# Fitting an antibody to a DUF6894 protein

A lone cysteine sits on one strand of our target, a DUF6894 family protein from an unclassified Methylobacterium. What should an antibody bring to the strands and loops around it? Every structure and binding outcome here comes from prediction, and none from measurement.

Target sequence: MQRFYFDLADGVTTIRDEEGVEAANPDEALEAAEAVIQETRANGELAQLGDGWTLCIRADTETVLAILPVE

Starting antibody Fv: VH: QVQLVQSGAEVKKPGSSVKVSCKASGGTLNDFTVSWVRQAPGQGLEWMGGIIPSYDLTNYAQKFQGRVTITADESTSTAYMELSSLRSEDTAVYYCARYLLTPTDSGPSYRISEIIWGQGTTVTVSS VL: QSALTQPASVSASPGQSITISCTGTSSDSRDFLLFSWYQQHPGKAPKLLIFDVSKRASGVSHRFSGSKSGNTASLTISGLQAEDEADYYCSSLRYRQTLVFGTGTKVTVL

Predicted structure:
Amino acid sequence: MQRFYFDLADGVTTIRDEEGVEAANPDEALEAAEAVIQETRANGELAQLGDGWTLCIRADTETVLAILPVE
Amino acid sequence: QVQLVQSGAEVKKPGSSVKVSCKASGGTLNDFTVSWVRQAPGQGLEWMGGIIPSYDLTNYAQKFQGRVTITADESTSTAYMELSSLRSEDTAVYYCARYLLTPTDSGPSYRISEIIWGQGTTVTVSS
Amino acid sequence: QSALTQPASVSASPGQSITISCTGTSSDSRDFLLFSWYQQHPGKAPKLLIFDVSKRASGVSHRFSGSKSGNTASLTISGLQAEDEADYYCSSLRYRQTLVFGTGTKVTVL
Repeated sequence: MQRFYFDLADGVTTIRDEEGVEAANPDEALEAAEAVIQETRANGELAQLGDGWTLCIRADTETVLAILPVE
Repeated sequence: QVQLVQSGAEVKKPGSSVKVSCKASGGTLNDFTVSWVRQAPGQGLEWMGGIIPSYDLTNYAQKFQGRVTITADESTSTAYMELSSLRSEDTAVYYCARYLLTPTDSGPSYRISEIIWGQGTTVTVSS
Repeated sequence: QSALTQPASVSASPGQSITISCTGTSSDSRDFLLFSWYQQHPGKAPKLLIFDVSKRASGVSHRFSGSKSGNTASLTISGLQAEDEADYYCSSLRYRQTLVFGTGTKVTVL
């Protein structure tokens, strides 16, 4: 199990994930992030964030693994 | 200084596969992104995919999904790109590049501020 | 899938200035357009000139400058010299660290 962090950013503001999520590998972390984005979109929380937000998947070594659109 | 040294030129027949290597000399590939970019004669640069070796995390351009495999061997500081089911349209120079995403000066975005390219590997696919 | 569109060619005489445009699609709101510019001489790997829209890479002449307005990035080469004759590509980083290149511009020094 490894720990991964999901930061939200719009180019001006960053909401840094301090808690993280445990996943078996980076691919599972990416799948979890994509699932959270789909769930958040479905329940309307994306509308409150506005346009232009991204989710940054970061390893505990500060390595950026992927950048995903939240919309 | 770190250099990326690629394997030599290849001449291939349609339907075969090619595997190009990219070795870091004077450094490492760990934690960096290693991308593969090709350029057909007289054409522009085309991103094929990449890997972050420490995490064995790959990403492929949709055009190449199913035909390209990118791997890395951390013990030898070498990345590999294998392209299968070759066609004449795959004739190109294939480059590897190593880079890291770094934060911008003022904010939460990331960019590539430094990048190292291999010398390129010519692959010719002819009948 | 967004494309970065550049003019196919630009030419000018030594000492003049040229500007190369790079336009992303306005319909793709998910473009993260921190534009970069690369120079490529025949038979050689690309060389990073400009990153973060306007920042020069280490060792790059001040004759090269970058800017952006809306979805259009621009590379300006002032005091054009013979060695500036090359192909120029804009680039941006997209989702999942996808590296996208523009269509390329051939610069000819007359």

Binder residues carry HC for heavy chain or LC for light chain, and all others belong to the target. Numbering runs sequentially along each chain. Each round is compared with the baseline, the best design so far.

## The antibody's binding loops

Problem 1. We begin with LC p.Gln97Thr in CDR-L3. The starting design has no reliable placement on the target, so its contacts are unknown. True or false: the variant would outperform the baseline in predicted binding.

Solution. False, the two would tie. The placement stays uncertain, and we keep the starting design.

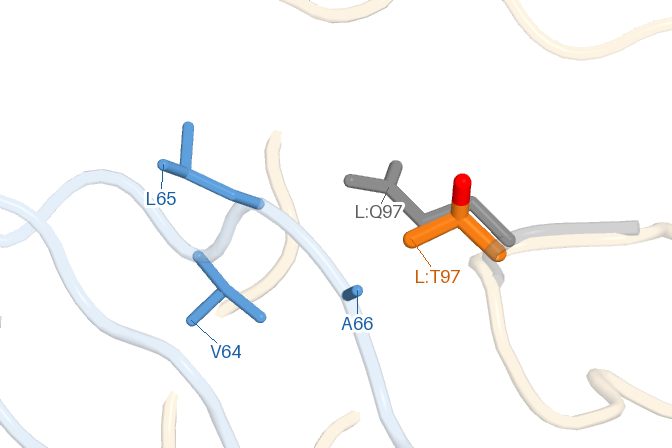
LC p.Gln97Thr beside target Val64, Leu65 and Ala66, with the old side chain gray, the new one orange and target residues blue. Only one of the repeated predictions is pictured each time, with dashes for its possible hydrogen bonds; the discussion ignores those that don't recur across predictions.

Problem 2. Suppose HC p.Tyr55Gly in CDR-H2, HC p.Tyr110Lys in CDR-H3 and LC p.Arg96Gly in CDR-L3 were present. Would we expect a poorer binder?

Solution. Yes, a poorer one is predicted. Neither design docks convincingly, so contacts cannot tell us why. We drop all three.

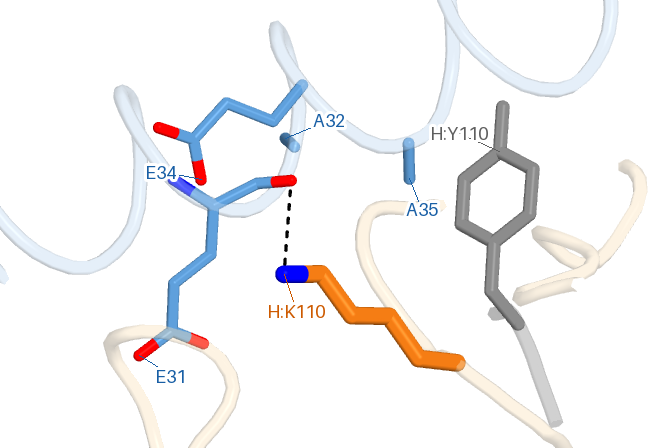
HC p.Tyr110Lys near target Glu31, Ala32, Glu34 and Ala35, with the old binder overlaid on the new pose.

Problem 3. HC Thr102 lies in CDR-H3, with no assignable partners. Hypothetically, would HC p.Thr102Ile make predicted binding worse or better?

Solution. Better, and this becomes the baseline. The antibody now takes a definite position, yet the isoleucine makes no consistent target contact. It may act through the loop's shape.

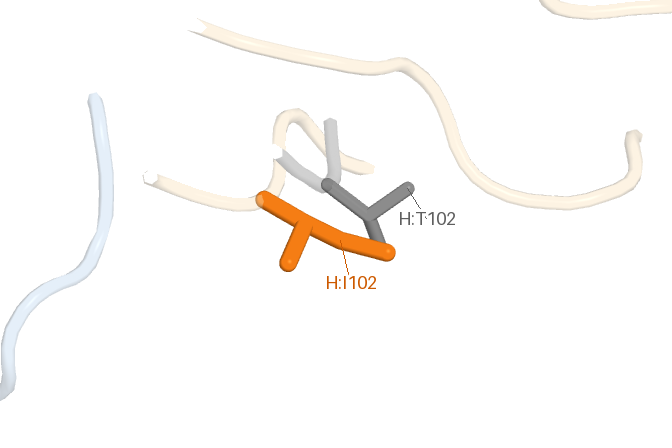
HC p.Thr102Ile, with no target residue near enough to draw.

## The Glu62 loop and its neighbouring strands

Problem 4. HC Tyr55 rests against target Pro26, Ala59, Thr63 and Leu65 and hydrogen-bonds to Thr61. In CDR-L1, LC Arg30 lies against Gly52, Trp53, Thr54 and Pro69 and bonds to the backbone of Trp53 and Val70. In CDR-L3, LC Tyr95 covers Leu68 and Pro69. If the binder carried HC p.Tyr55Lys, LC p.Arg30Leu and LC p.Tyr95Arg, would its modelled binding get stronger?

Solution. No, it is predicted to weaken greatly, and we discard the set. The docking becomes uncertain again. Putting charges on largely nonpolar patches while removing arginine's hydrogen bonds is a plausible cause, but we cannot apportion the blame.

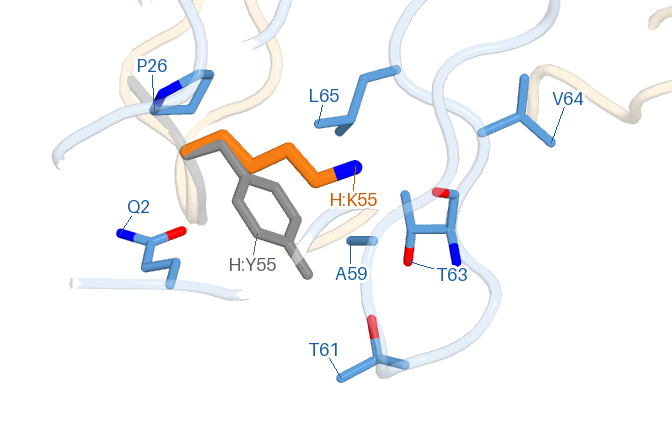
HC p.Tyr55Lys overlaid on the earlier design's pose, near target Pro26, Ala59, Thr61, Thr63 and Leu65.

Problem 5. In CDR-H3, HC Pro103 leans on target Val64. Tell me whether the HC p.Pro103Ile variant gains or loses predicted affinity.

Solution. It gains a great deal and becomes the baseline. Isoleucine reaches target Thr14, Cys56, Glu62 and Val64, and its backbone hydrogen-bonds to that of Glu62. Nearby, HC Leu101 pairs backbones with Val64, HC Ile102 meets Glu62, and the HC Thr104 backbone bonds to Thr14, although HC Tyr55 lets go of Thr61 and Thr63.

Proline restricts the backbone and has no amide hydrogen to donate. Replacing it probably lets the loop pair with the target much as a strand would, while isoleucine adds nonpolar surface.

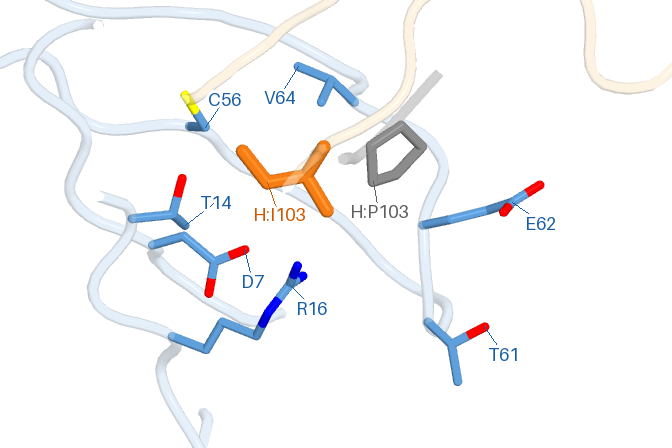
HC p.Pro103Ile among target Thr14, Cys56, Glu62 and Val64.

Problem 6. In CDR-H2, HC Leu57 contacts target Pro26 and Leu65. In CDR-H3, HC Leu100 grazes Thr63 and HC Ser106 sits against Val12. Does combining HC p.Leu57Phe, HC p.Leu100Arg and HC p.Ser106Tyr improve computed binding?

Solution. Yes, and all three join the baseline. Phenylalanine keeps the old partners and adds target Leu30 and Ala66. Arginine lies along Glu62, forms a salt bridge with it and hydrogen-bonds to Thr63, while tyrosine stays on Val12. HC Tyr55 gains a bond to Asp60, and some packing elsewhere is lost. Fuller hydrophobic coverage and charge pairing may both help, though neither is tested alone.

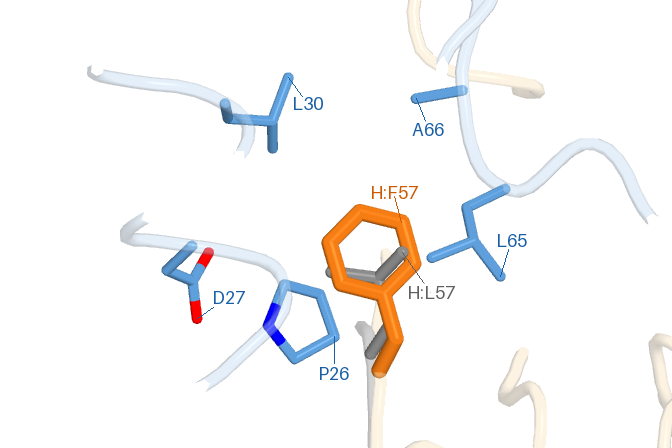
HC p.Leu57Phe beside target Pro26, Leu30, Leu65 and Ala66.

## The light chain side of the interface

Problem 7. LC Ala57 in CDR-L2 has no regular target partner. True or false: LC p.Ala57Pro would outperform the baseline in modelled binding.

Solution. False, the two would tie. Proline finds no partner either, which probably explains the tie. The baseline stands.

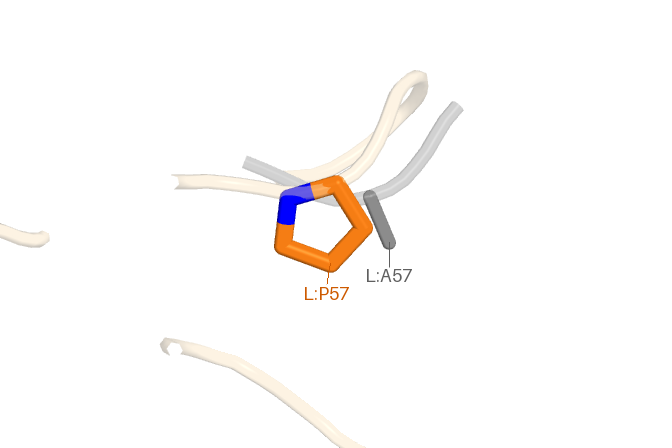
LC p.Ala57Pro, with no target residue within drawing distance.

Problem 8. LC Leu33 in CDR-L1 touches target Ile67. Suppose LC p.Leu33Phe were present. Would we expect a poorer binder?

Solution. No, it is predicted to be about as good as before. The ring keeps Ile67 and adds Thr54, but LC Arg30 loses a salt bridge to Glu71 and LC Tyr95 leaves Ile67. These changes may cancel, and we keep leucine.

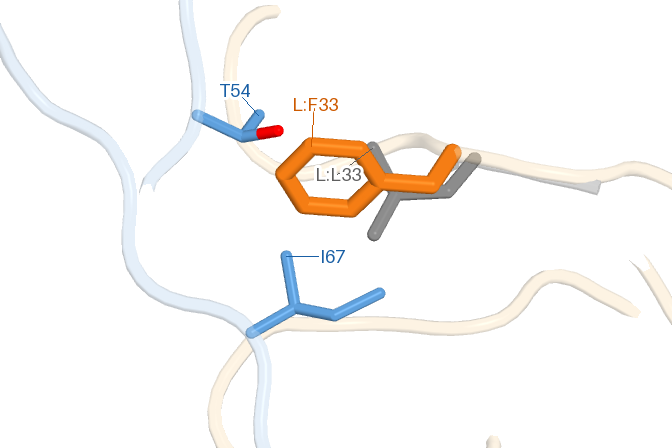
LC p.Leu33Phe beside target Thr54 and Ile67.

Problem 9. LC Gln97 now hydrogen-bonds to the backbone of target Val64 and Leu65. Would LC p.Gln97Ile make predicted binding worse or better?

Solution. Worse, so glutamine stays. Isoleucine settles against Leu65, Ala66 and Ile67, but its side chain cannot hydrogen-bond. Hydrophobic target residues still have polar backbones, and satisfying those seems to matter more here than extra packing. The earlier tie with threonine came before the antibody had a settled position, so it says little about these bonds.

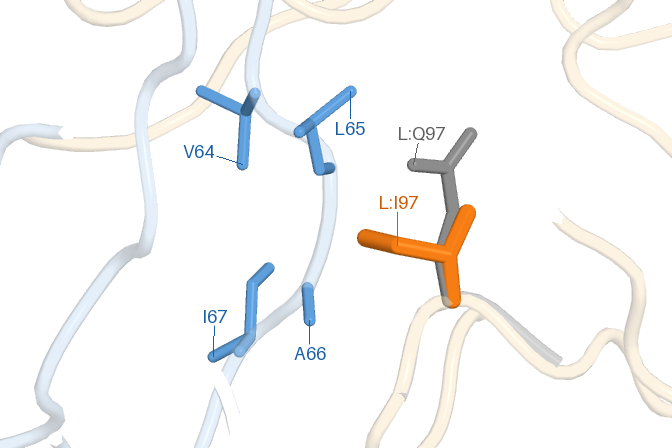
LC p.Gln97Ile alongside target Val64 through Ile67.

Problem 10. HC Leu29 in CDR-H1 makes no lasting contact, while HC Asp105 in CDR-H3 bonds through its backbone to target Thr14 and forms a salt bridge with Arg16. If the binder carried HC p.Leu29Asp and HC p.Asp105Ser together with LC p.Gln97Ile, would computed binding get stronger?

Solution. No, it is predicted to weaken sharply, and none is kept. The new aspartate finds no partner, serine holds Thr14 but loses Arg16, and isoleucine again trades hydrogen bonds for packing. HC Arg100 also loses its bridge to Glu62. The broken charge pairs may compound the cost of isoleucine, but we cannot separate the two HC mutations.

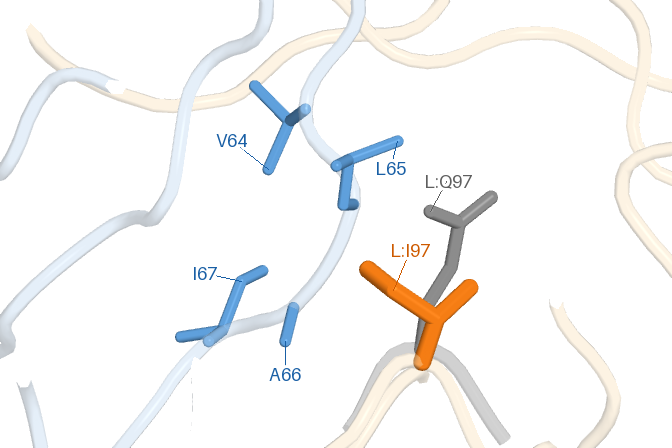
LC p.Gln97Ile within the triple mutant, beside target Val64 through Ile67.

## The hydrophobic surface around Leu65 and Ile67

Problem 11. HC Phe57 covers target Pro26, Leu30, Leu65 and Ala66, HC Arg100 engages Glu62 and Thr63, and LC Arg30 touches Gly52 and pairs with Glu71. Tell me whether a variant with HC p.Phe57Trp, HC p.Arg100Tyr and LC p.Arg30Val gains or loses predicted affinity.

Solution. It loses predicted affinity, so the baseline stands. Tryptophan bonds to target Asp27 but leaves Leu30, tyrosine holds only Thr63, and valine touches Gly52 and Pro69. Both arginine salt bridges vanish, and LC Asp28 ends up near the similarly charged Glu71. Poorer charge matching is a likely contributor.

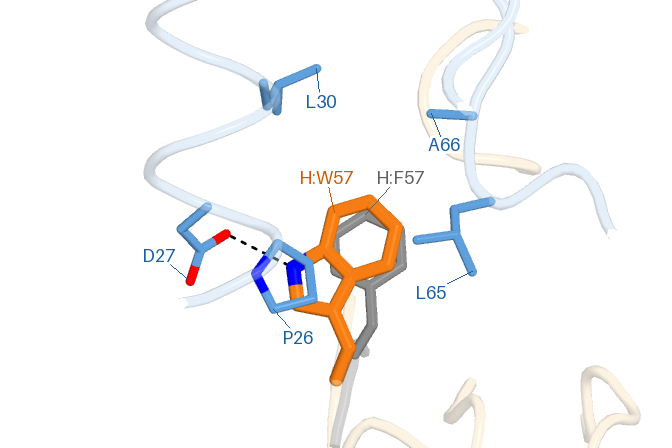
HC p.Phe57Trp near target Pro26, Asp27, Leu30, Leu65 and Ala66.

Problem 12. HC Leu101 pairs backbones with target Val64 and nestles against Val64 and Ile67. Does HC p.Leu101Val improve modelled binding?

Solution. No, it is roughly neutral, and leucine stays. The shorter valine misses Ile67 but preserves both interactions with Val64, which appears to be enough.

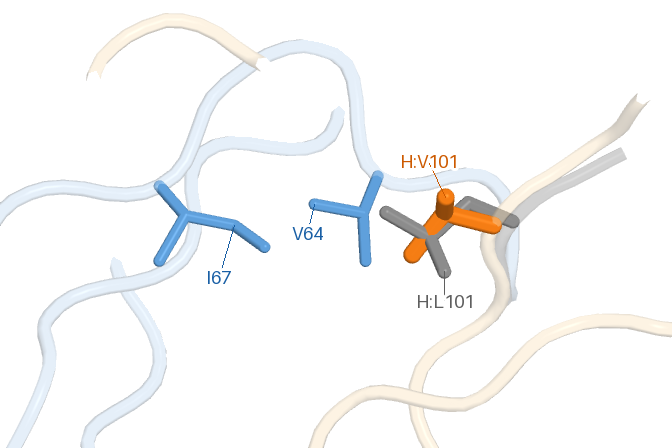
HC p.Leu101Val beside target Val64 and Ile67.

Problem 13. HC Pro108 in CDR-H3 sits on target Cys56 and Ile67. True or false: HC p.Pro108Ile would outperform the baseline in predicted binding.

Solution. False, it would underperform by a wide margin, so we keep proline. Isoleucine instead touches Val12 and bonds through its backbone to Thr14, while HC Arg100 loses its bond to Thr63. This proline probably holds a turn against the target's strands. Compare round 5: the same substitution has opposite effects within one loop.

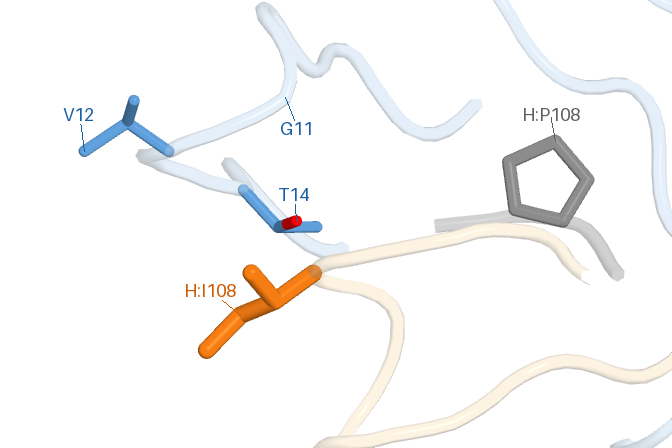
HC p.Pro108Ile near target Gly11, Val12 and Thr14, with the old binder overlaid on the new pose.

Problem 14. Return to HC Leu101, against target Val64 and Ile67. Suppose HC p.Leu101Phe were present. Would we expect a poorer binder?

Solution. Yes, a poorer one is predicted, and we set it aside. The backbone bond survives, but the side chain loses both partners. Since valine keeps its hold on Val64 and ties, the ring is probably too bulky to sit there.

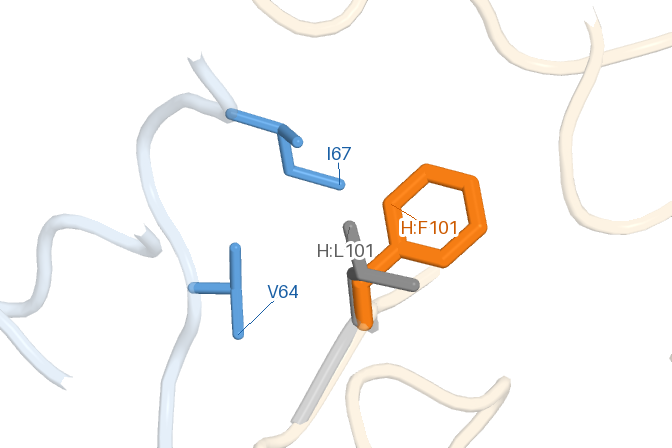
HC p.Leu101Phe beside target Val64 and Ile67.

## Along the target from Ala59 to Ile67

Problem 15. HC Asp31 in CDR-H1 only brushes target Thr63. Would HC p.Asp31Ile make computed binding worse or better?

Solution. Neither, and aspartate stays. Isoleucine skims the same residue, suggesting that this position is too peripheral to matter much.

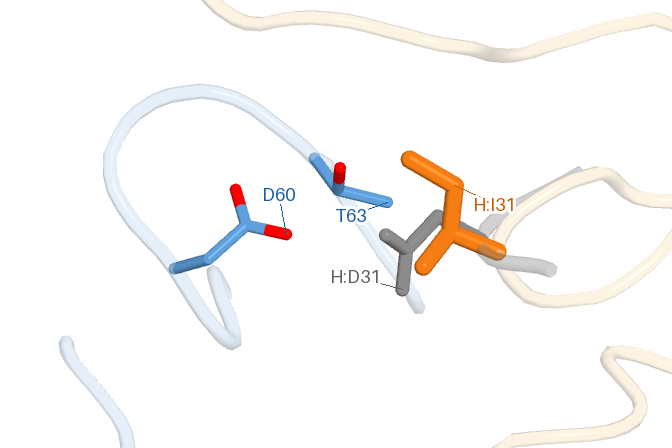
HC p.Asp31Ile near target Asp60 and Thr63.

Problem 16. HC Ile102 now rests on target Glu62. If the binder carried HC p.Ile102Asn, would its modelled binding get stronger?

Solution. No, it is predicted to weaken, so isoleucine stays. Asparagine makes only glancing contact with Glu62, Thr63 and Val64, and HC Arg100 loses its salt bridge and hydrogen bond. Isoleucine outranks both threonine and asparagine here, perhaps because a nonpolar side chain helps organize the loop.

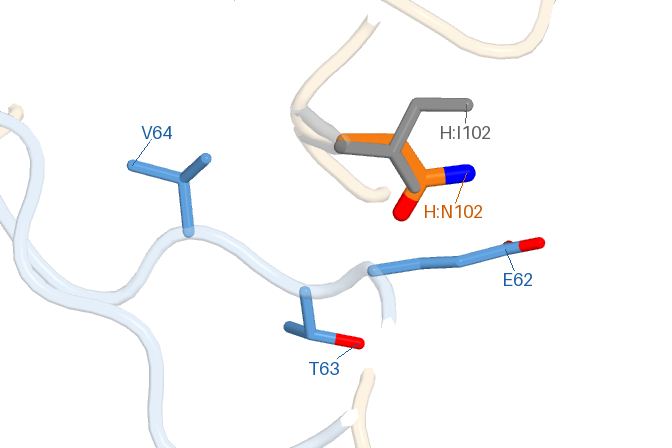
HC p.Ile102Asn beside target Glu62, Thr63 and Val64.

Problem 17. HC Tyr55 lies against target Ala59 and Leu65 and hydrogen-bonds to Asp60. Tell me whether HC p.Tyr55Ala gains or loses predicted affinity.

Solution. It loses, and we keep tyrosine. Alanine scarcely reaches Gln2, Pro26 and Leu65. The missing ring probably matters more than the Asp60 bond, which also disappears in the neutral round 12.

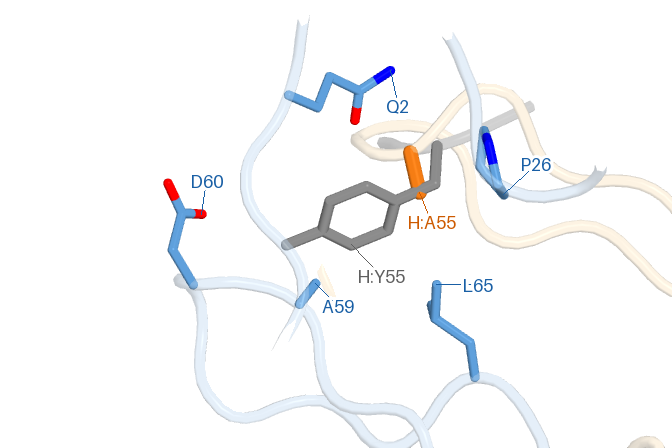
HC p.Tyr55Ala among target Gln2, Pro26, Ala59, Asp60 and Leu65.

Problem 18. LC Leu93 in CDR-L3 just reaches target Ile67. Does LC p.Leu93Tyr improve computed binding?

Solution. No, it is roughly neutral, and the baseline stands. Tyrosine presses on Ile67 and bonds to its backbone, but HC Tyr55 and HC Arg100 lose their bonds to Asp60 and Thr63, possibly offsetting the gain.

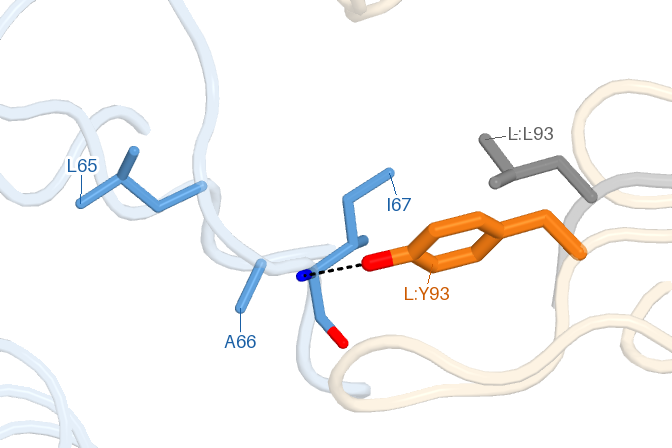
LC p.Leu93Tyr beside target Leu65, Ala66 and Ile67.

## The whole interface

The best design is the one from round 6, carrying HC p.Leu57Phe, HC p.Leu100Arg, HC p.Thr102Ile, HC p.Pro103Ile and HC p.Ser106Tyr. Its interface is confidently modelled, and its predicted binding is far better than the starting design's.

Final sequence: VH: QVQLVQSGAEVKKPGSSVKVSCKASGGTLNDFTVSWVRQAPGQGLEWMGGIIPSYDFTNYAQKFQGRVTITADESTSTAYMELSSLRSEDTAVYYCARYRLIITDYGPSYRISEIIWGQGTTVTVSS VL: QSALTQPASVSASPGQSITISCTGTSSDSRDFLLFSWYQQHPGKAPKLLIFDVSKRASGVSHRFSGSKSGNTASLTISGLQAEDEADYYCSSLRYRQTLVFGTGTKVTVL

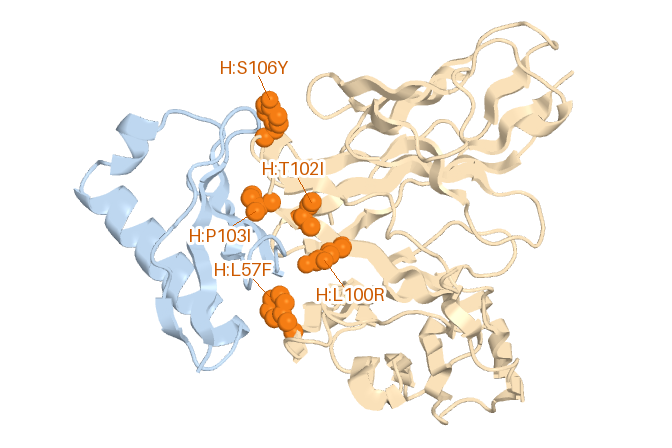
The final complex, with the target pale blue, the binder pale orange and side chains that differ from the start as orange spheres.

So what does this target want? The predictions favor a CDR-H3 whose backbone pairs with target Glu62, Val64 and Thr14. That loop does best with leucine or valine at HC 101, isoleucine at HC 102 and HC 103, and proline at HC 108 over the target's cysteine. Beside it, they favor the rings of HC Tyr55 and HC Phe57 around target Leu65, and a polar LC Gln97 for that strand's backbone.

They also appear to favor matched charges, although that evidence comes from combined mutations: HC Arg100 joins HC Arg111 at target Glu62, LC Arg30 meets Glu71, and HC Asp105 meets Arg16. They argue against breaking those pairs, and against proline at HC 103, isoleucine at HC 108, a bulky ring at HC 101, a tiny side chain at HC 55, or trading the hydrogen bonds of LC Gln97 for hydrophobic contact.